An aspartate on a helix of our target, immunity protein 53 of a polymorphic toxin system, draws contacts from two heavy-chain loops of the starting antibody Fv.

Target: MTDRGEAVENEQGWAWECDPSRAWVLGDMADGHQAFVCRIMDGLVDLAAMGIDPKSGSLYEDPAPMRLRTYEDEHLMVWYQTIRHRCRVYLKRVNL

Starting binder: VH: QVQLVQSGAEVKKPGASVKVSCKASGYTNNSRELHWVRQAPGQGLEWMGWIRPSSGSTNYAQKVQGRVTMTADTSTSTAYMDLRSLRSDDTAVYYCARPFLFEYLHVWGQGTTVTVSS VL: DIVMTQTPLSLSVTPGQPASISCKSSQSLDLFEGLSFLYWYLQKPGQPPQLLIYEASKRASGVPDRFSGSGSGTDFTLKISRVEAEDVGIYYCMQGLNYPYTFGQGTKVEIK

Computed backbone of the complex, before any changes:
Amino acid sequence: MTDRGEAVENEQGWAWECDPSRAWVLGDMADGHQAFVCRIMDGLVDLAAMGIDPKSGSLYEDPAPMRLRTYEDEHLMVWYQTIRHRCRVYLKRVNL
Amino acid sequence: QVQLVQSGAEVKKPGASVKVSCKASGYTNNSRELHWVRQAPGQGLEWMGWIRPSSGSTNYAQKVQGRVTMTADTSTSTAYMDLRSLRSDDTAVYYCARPFLFEYLHVWGQGTTVTVSS
Amino acid sequence: DIVMTQTPLSLSVTPGQPASISCKSSQSLDLFEGLSFLYWYLQKPGQPPQLLIYEASKRASGVPDRFSGSGSGTDFTLKISRVEAEDVGIYYCMQGLNYPYTFGQGTKVEIK
């Protein structure tokens, strides 16, 4: 994702982006925190592009296009949606 | 699987240039940074910089700034590192490396030996 | 630049015995309390580096549980609970917090 919040597609057409915008979701977050969030989102894009569910580690078999999901690290929680027919992982919220 | 395969060994004279290639195969993600790291004989590892192949964005280590150009050809999944004005202390094995999933610099190429000698 | 200092620089270990390698950074590698951008690599003879530990304490995929990483701030440790013949090589720590990314000098581990 660019500094302006534009999605950067990979060769499979997958990307992540902030919804509604980078400014709204990441806001005044410190640069190091934003960098770590970007690393998490890049990993979630890799899993989505391979069709792997982060929670189960198995192939994703059930469609859940509008389902809000969480990814939790010891130090933050990321709220996201994976919309497979759009090849997008939308970052909705970060709780520190 | 993710693999990075590099071009063959090079022998150069001081003042010349070298261009090392790094071809990705298997699952690839050209929106993630591809890093270059070198290792002089009997020495440790030195980070040189990265390129994001999808955008062409780069970040170079200050030590090689002005002498290095990193490029990528997304149609062939191949990245290149061009090092100019070679000196004998540029003799090293040059590696490309990239992140995978949540693990930083996890996938490494096999290395390309560049020898600079008069 | 963040300077990474490893000790010892060389280590000779009887098979099956533990080994411990220290890595110290010239400034804190913590992003959050308990999250450090410190990485451990093993380079076997004639091979590229292979990732062992990321974020100070997390094992990379396929790495045996005899490898463990610990530490925070400026002081980090890699432990091998029982050294095996396949563990021979040079171990490097790396910081991934600030550019340029920097490595320790390496610790050569041998079986005696």

That aspartate is Asp46. Target residues carry no prefix, while H: and L: mark the binder's heavy and light chains, each numbered sequentially. Every structure and change in binding here comes from computation, not measurement. Each variant builds on the baseline, the best design so far.

Problem: H:Arg32 salt-bridges Asp46 and rests against Asp42. H:Leu101 touches Leu47, and its backbone hydrogen-bonds to Asp46. If the binder carried H:R32Y and H:L101Y, would binding strengthen?

Solution: No, predicted binding weakens sharply. No reliable pose emerges, but tyrosine cannot replace a salt bridge, and extra bulk at H:101 may fit poorly.

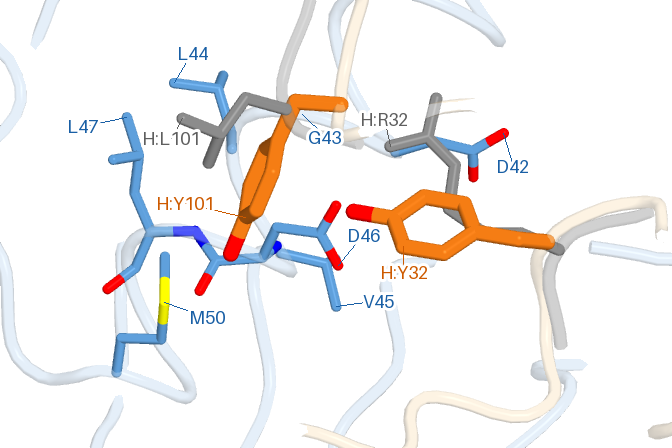
H:R32Y and H:L101Y are overlaid on the baseline pose near Asp42, Asp46 and Leu47, with old side chains gray, new ones orange and target residues blue. Throughout, dashed lines are the polar contacts of just the one model drawn; the description keeps to bonds found in a majority of the models.

Problem: H:Thr28 hydrogen-bonds to Glu11 and, through its backbone, Gln12. H:Phe102 nestles among Ile40, Gly43, Leu44, Leu47 and Tyr71. Does H:T28K with H:F102V help, hurt or do neither?

Solution: It hurts predicted binding badly. The pose is uncertain, though valine is probably too small for that hydrophobic patch.

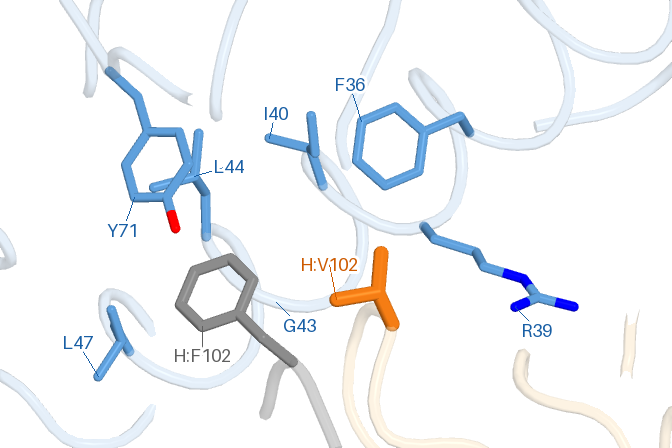
H:F102V is overlaid on the baseline pose near Ile40, Leu44, Leu47 and Tyr71.

Problem: What's the verdict on H:R32L with H:F102L, replacing both that Asp46-binding arginine and the ring on the hydrophobic patch?

Solution: Very unfavourable, with far weaker predicted binding and no trustworthy pose. Presumably leucine substitutes poorly for the charge, the ring or both.

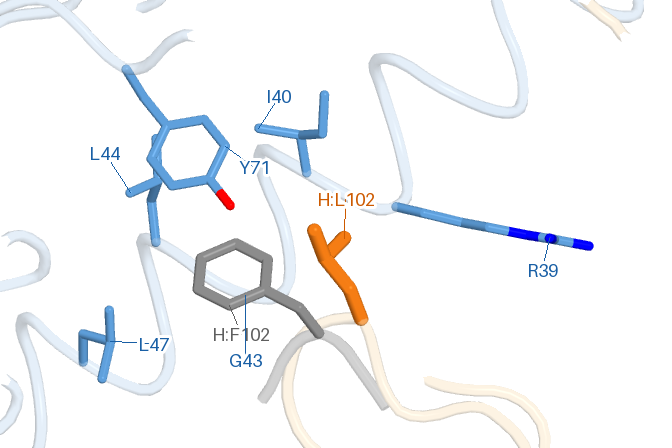
H:F102L is shown with Ile40, Leu44, Leu47 and Tyr71.

Problem: L:Glu33 grazes His75, and the backbone of L:Gly96 hydrogen-bonds to Arg39. Should we prioritize L:E33P with L:G96D?

Solution: Yes, predicted binding rises, and both mutations enter the baseline. L:Asp96 salt-bridges Arg39 and the L:Pro33 backbone hydrogen-bonds to His75, although L:Phe32 leaves Phe36 and L:Phe37 leaves Arg39. Charge pairing and a stiffer loop could each contribute.

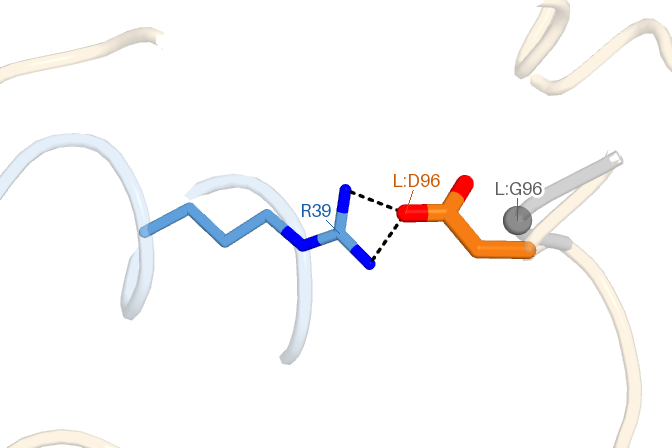
L:G96D is shown with Arg39.

Problem: H:Arg32 still pairs with Asp46, while L:Tyr101 now only brushes Arg39. A colleague expects H:R32H with L:Y101S to bind more poorly than the baseline. Do you agree?

Solution: The prediction sides with your colleague, by a wide margin. No dependable pose results, but histidine, shorter and mostly uncharged, probably cannot maintain the salt bridge.

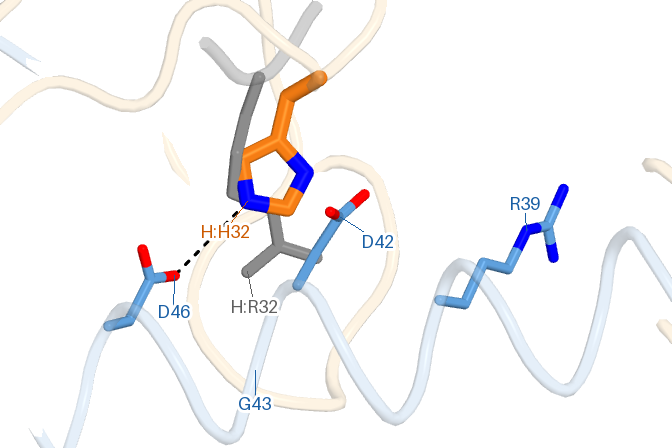
H:R32H is shown with Asp42 and Asp46.

Problem: H:Asn29 touches Asn10 and hydrogen-bonds to Asp46, and H:Tyr104 lies against Arg39. Would H:N29F with H:Y104P strengthen binding?

Solution: No, it is predicted to weaken greatly, leaving the pose unresolved. Phenylalanine lacks asparagine's hydrogen-bonding amide, and proline may distort CDR-H3.

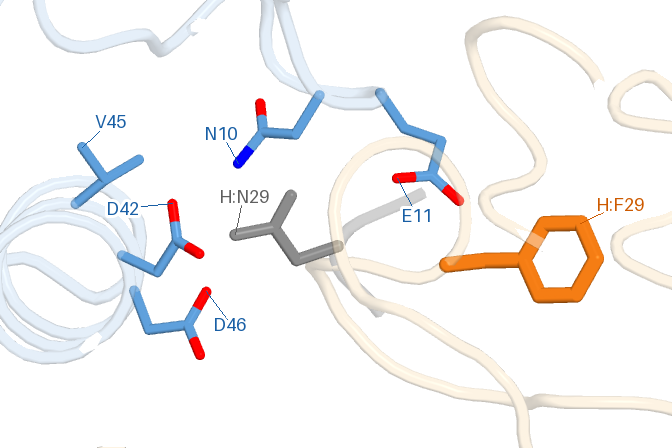
H:N29F is shown with Asn10 and Asp46.

Problem: H:Leu101 now lies against Asp46, Leu47 and Met50, and H:Tyr104 against Arg39. Is H:L101F with H:Y104F helpful, harmful or neutral?

Solution: Very harmful to modelled binding. H:Phe101 keeps leucine's contacts, but H:Phe104 finds no lasting partner. The tyrosine hydroxyl may matter, or the larger residue at H:101 may strain the loop.

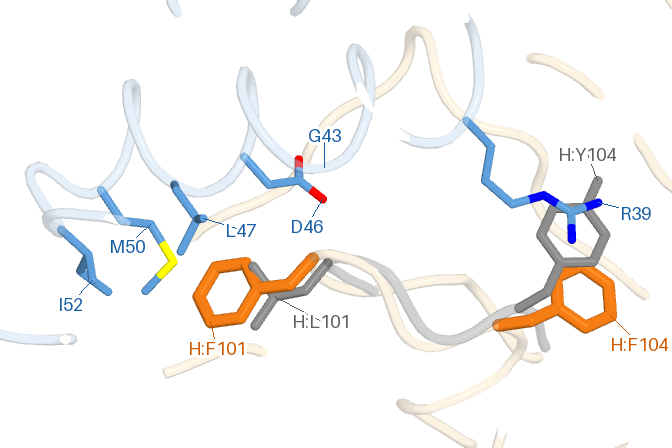
H:L101F and H:Y104F are shown with Arg39, Asp46, Leu47 and Met50.

Problem: H:Asn29 contacts Asn10 and Asp46, while L:Leu35 touches Phe36 and His75. What's the verdict on H:N29T with L:L35S?

Solution: Unfavourable, with much weaker predicted binding. H:Thr29 keeps only Asn10, and L:Ser35 only His75. Losing the Asp46 hydrogen bond and leucine's cover of Phe36 seemingly outweighs gains elsewhere, including a salt bridge from H:Arg32 to Asp42.

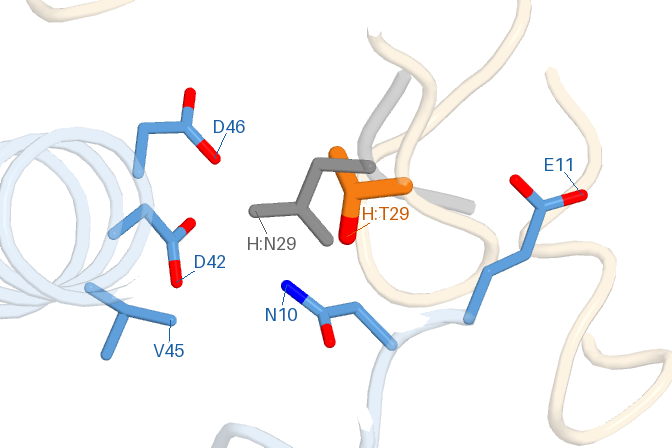
H:N29T is shown with Asn10 and Asp46.

Problem: H:Tyr27 hydrogen-bonds to Asp46 and touches Gln12, Ala49 and Met50, while H:Ser31 meets Asn10. Does H:Y27M with H:S31F deserve priority?

Solution: No, computed binding falls steeply. H:Met27 retains only Ala49 and Met50, H:Phe31 meets Ala15, and neighbours lose contacts with Asn10 and Glu11. The missing hydroxyl and a shifted CDR-H1 are both plausible causes.

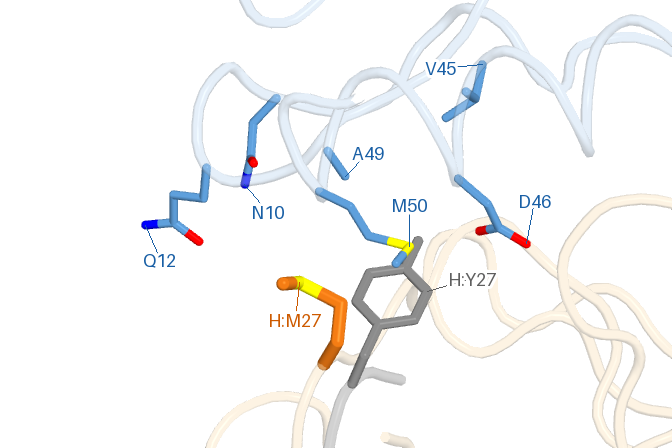
H:Y27M is shown with Asp46, Ala49 and Met50.

Problem: H:Ser54 skims Val8 and Glu9, while H:Leu101 contacts Asp46, Leu47 and Met50. Is your colleague right that H:S54D with H:L101G weakens binding?

Solution: No, predicted binding is comparable, and the baseline stands. H:Asp54 hardly reaches Val8. H:Gly101 loses leucine's packing but keeps the backbone bond to Asp46, which H:Phe100 now touches. The leucine side chain appears dispensable.

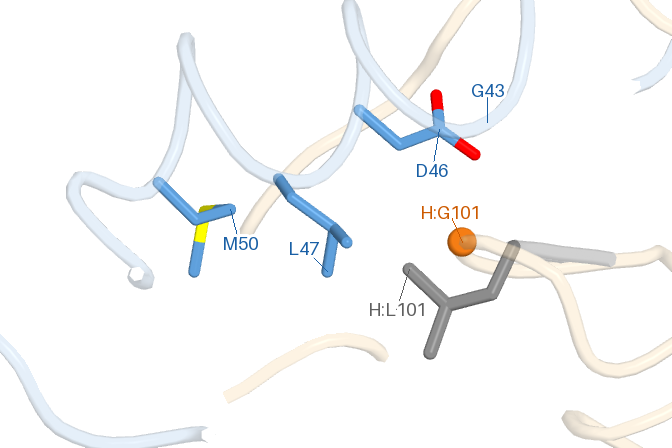
H:L101G is shown with Asp46, Leu47 and Met50.

Problem: H:Thr28 hydrogen-bonds to Glu11, and L:Asp96 pairs with Arg39. Would binding improve with H:T28H and L:D96E?

Solution: No, it is expected to weaken. Both interactions survive, and H:His28 also leans on Glu11, but H:Leu101 loses Met50 and L:Phe32 loses the target's Leu96. Larger side chains may nudge the interface apart.

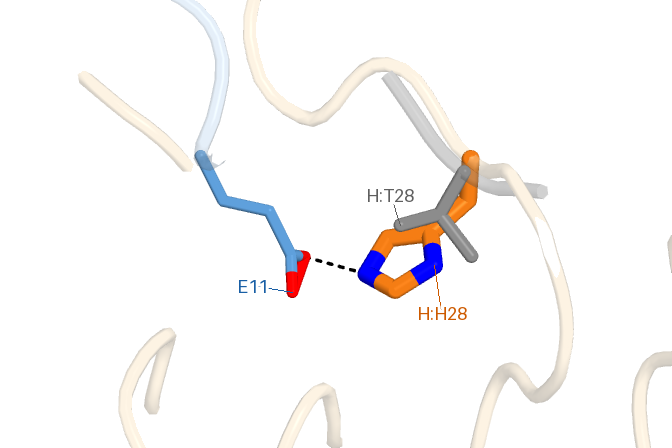
H:T28H is shown with Glu11.

Problem: With H:Thr28 bonded to Glu11 and H:Tyr104 against Arg39, how would you rate H:T28R with H:Y104Q?

Solution: It hurts predicted binding. H:Arg28 gains a salt bridge to Glu11, but H:Gln104 holds no steady contact and H:Leu101 loses Met50. The new charge pair apparently cannot compensate.

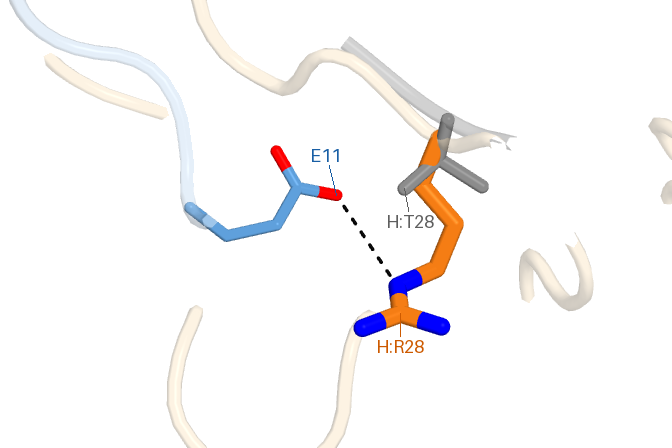
H:T28R is shown with Glu11.

Problem: H:Leu101 touches Asp46, Leu47 and Met50, and L:Phe37 touches Phe36. What's the verdict on H:L101G with L:F37L?

Solution: Favourable: predicted binding improves, and both mutations join the baseline. H:Gly101 keeps its backbone bond and L:Leu37 still meets Phe36. H:Arg98 now salt-bridges Asp46, while H:Tyr27 and H:Ser77 gain hydrogen bonds to Asn10 and Glu11 respectively, though H:Asn30 releases Glu11. Glycine may let the loops resettle, but it was neutral alongside H:S54D, so it cannot take sole credit.

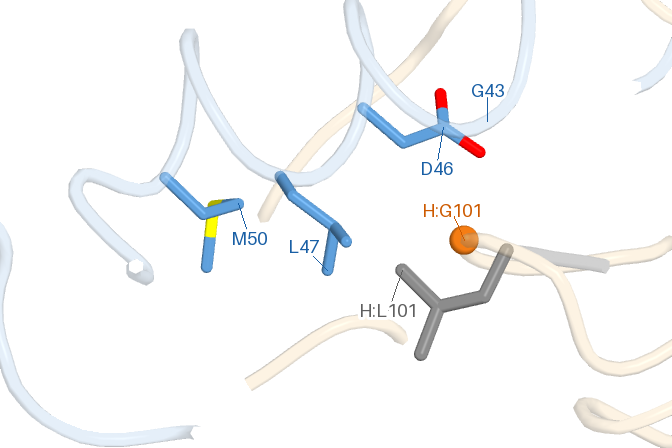
H:L101G is shown with Gly43, Asp46, Leu47 and Met50.

Problem: H:Gly101 bonds to Asp46 through its backbone, and L:Pro33 now rests on His75. Should we prioritize H:G101Q with L:P33H?

Solution: No, predicted binding drops markedly. H:Gln101 keeps that bond and adds Leu47, and the L:His33 backbone bonds to His75. However, the recently gained hydrogen bonds to Asn10 and Glu11 give way to other contacts. Glycine, proline or both may support better-fitting loop shapes.

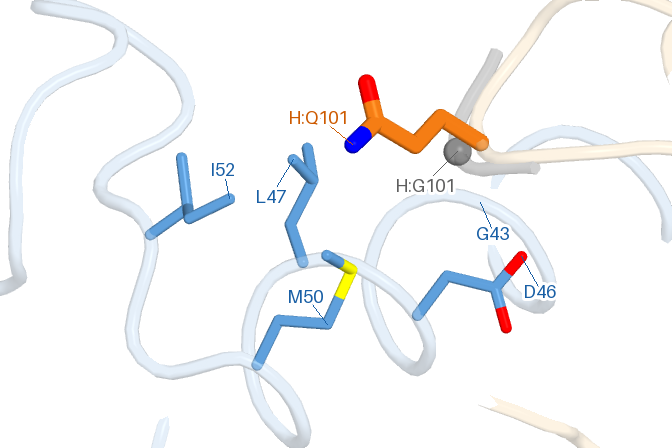
H:G101Q is shown with Asp46 and Leu47.

Problem: H:Thr28 touches and hydrogen-bonds to Glu11, while L:Pro33 sits against His75. Your colleague suspects H:T28M with L:P33S binds more poorly. Is that so?

Solution: Yes, predicted binding is weaker. H:Met28 merely grazes Asn10 and Glu11, L:Ser33 scarcely reaches His75, and the H:Arg98 salt bridge disappears. Any of these losses could contribute.

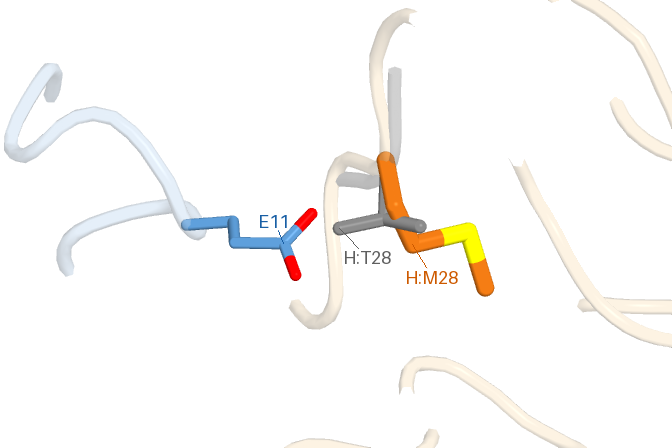
H:T28M is shown with Glu11.

The best design carries H:L101G, L:E33P, L:F37L and L:G96D. It is predicted to bind far better than the start, with moderate confidence in its modelled interface.

Final binder: VH: QVQLVQSGAEVKKPGASVKVSCKASGYTNNSRELHWVRQAPGQGLEWMGWIRPSSGSTNYAQKVQGRVTMTADTSTSTAYMDLRSLRSDDTAVYYCARPFGFEYLHVWGQGTTVTVSS VL: DIVMTQTPLSLSVTPGQPASISCKSSQSLDLFPGLSLLYWYLQKPGQPPQLLIYEASKRASGVPDRFSGSGSGTDFTLKISRVEAEDVGIYYCMQDLNYPYTFGQGTKVEIK

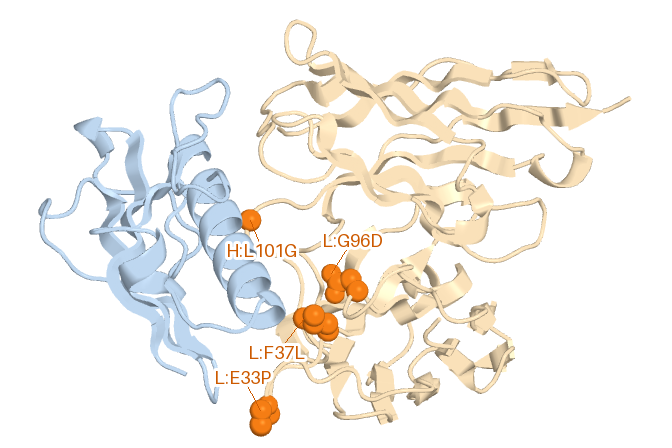
The final complex shows the target in pale blue, the binder in pale orange and the mutated side chains as orange spheres.

What does this target want? The predictions favour surrounding Asp46 with hydrogen-bond donors and positive charges: H:Tyr27, H:Asn29, H:Arg32, H:Arg98 and the backbone of H:Gly101. They favour an aromatic H:Phe102 on the hydrophobic patch, a short acid at L:96 and tyrosine at H:104 beside Arg39, and a small polar H:Thr28 at Glu11. Nonpolar CDR-L1 residues complete the site, with leucines around Phe36 and proline against His75.

Because the mutations come in pairs, these individual preferences remain inferences. Still, the predictions argue against removing Asp46's polar partners, shrinking H:Phe102, replacing H:Tyr104, or adding bulk at H:28 or H:101.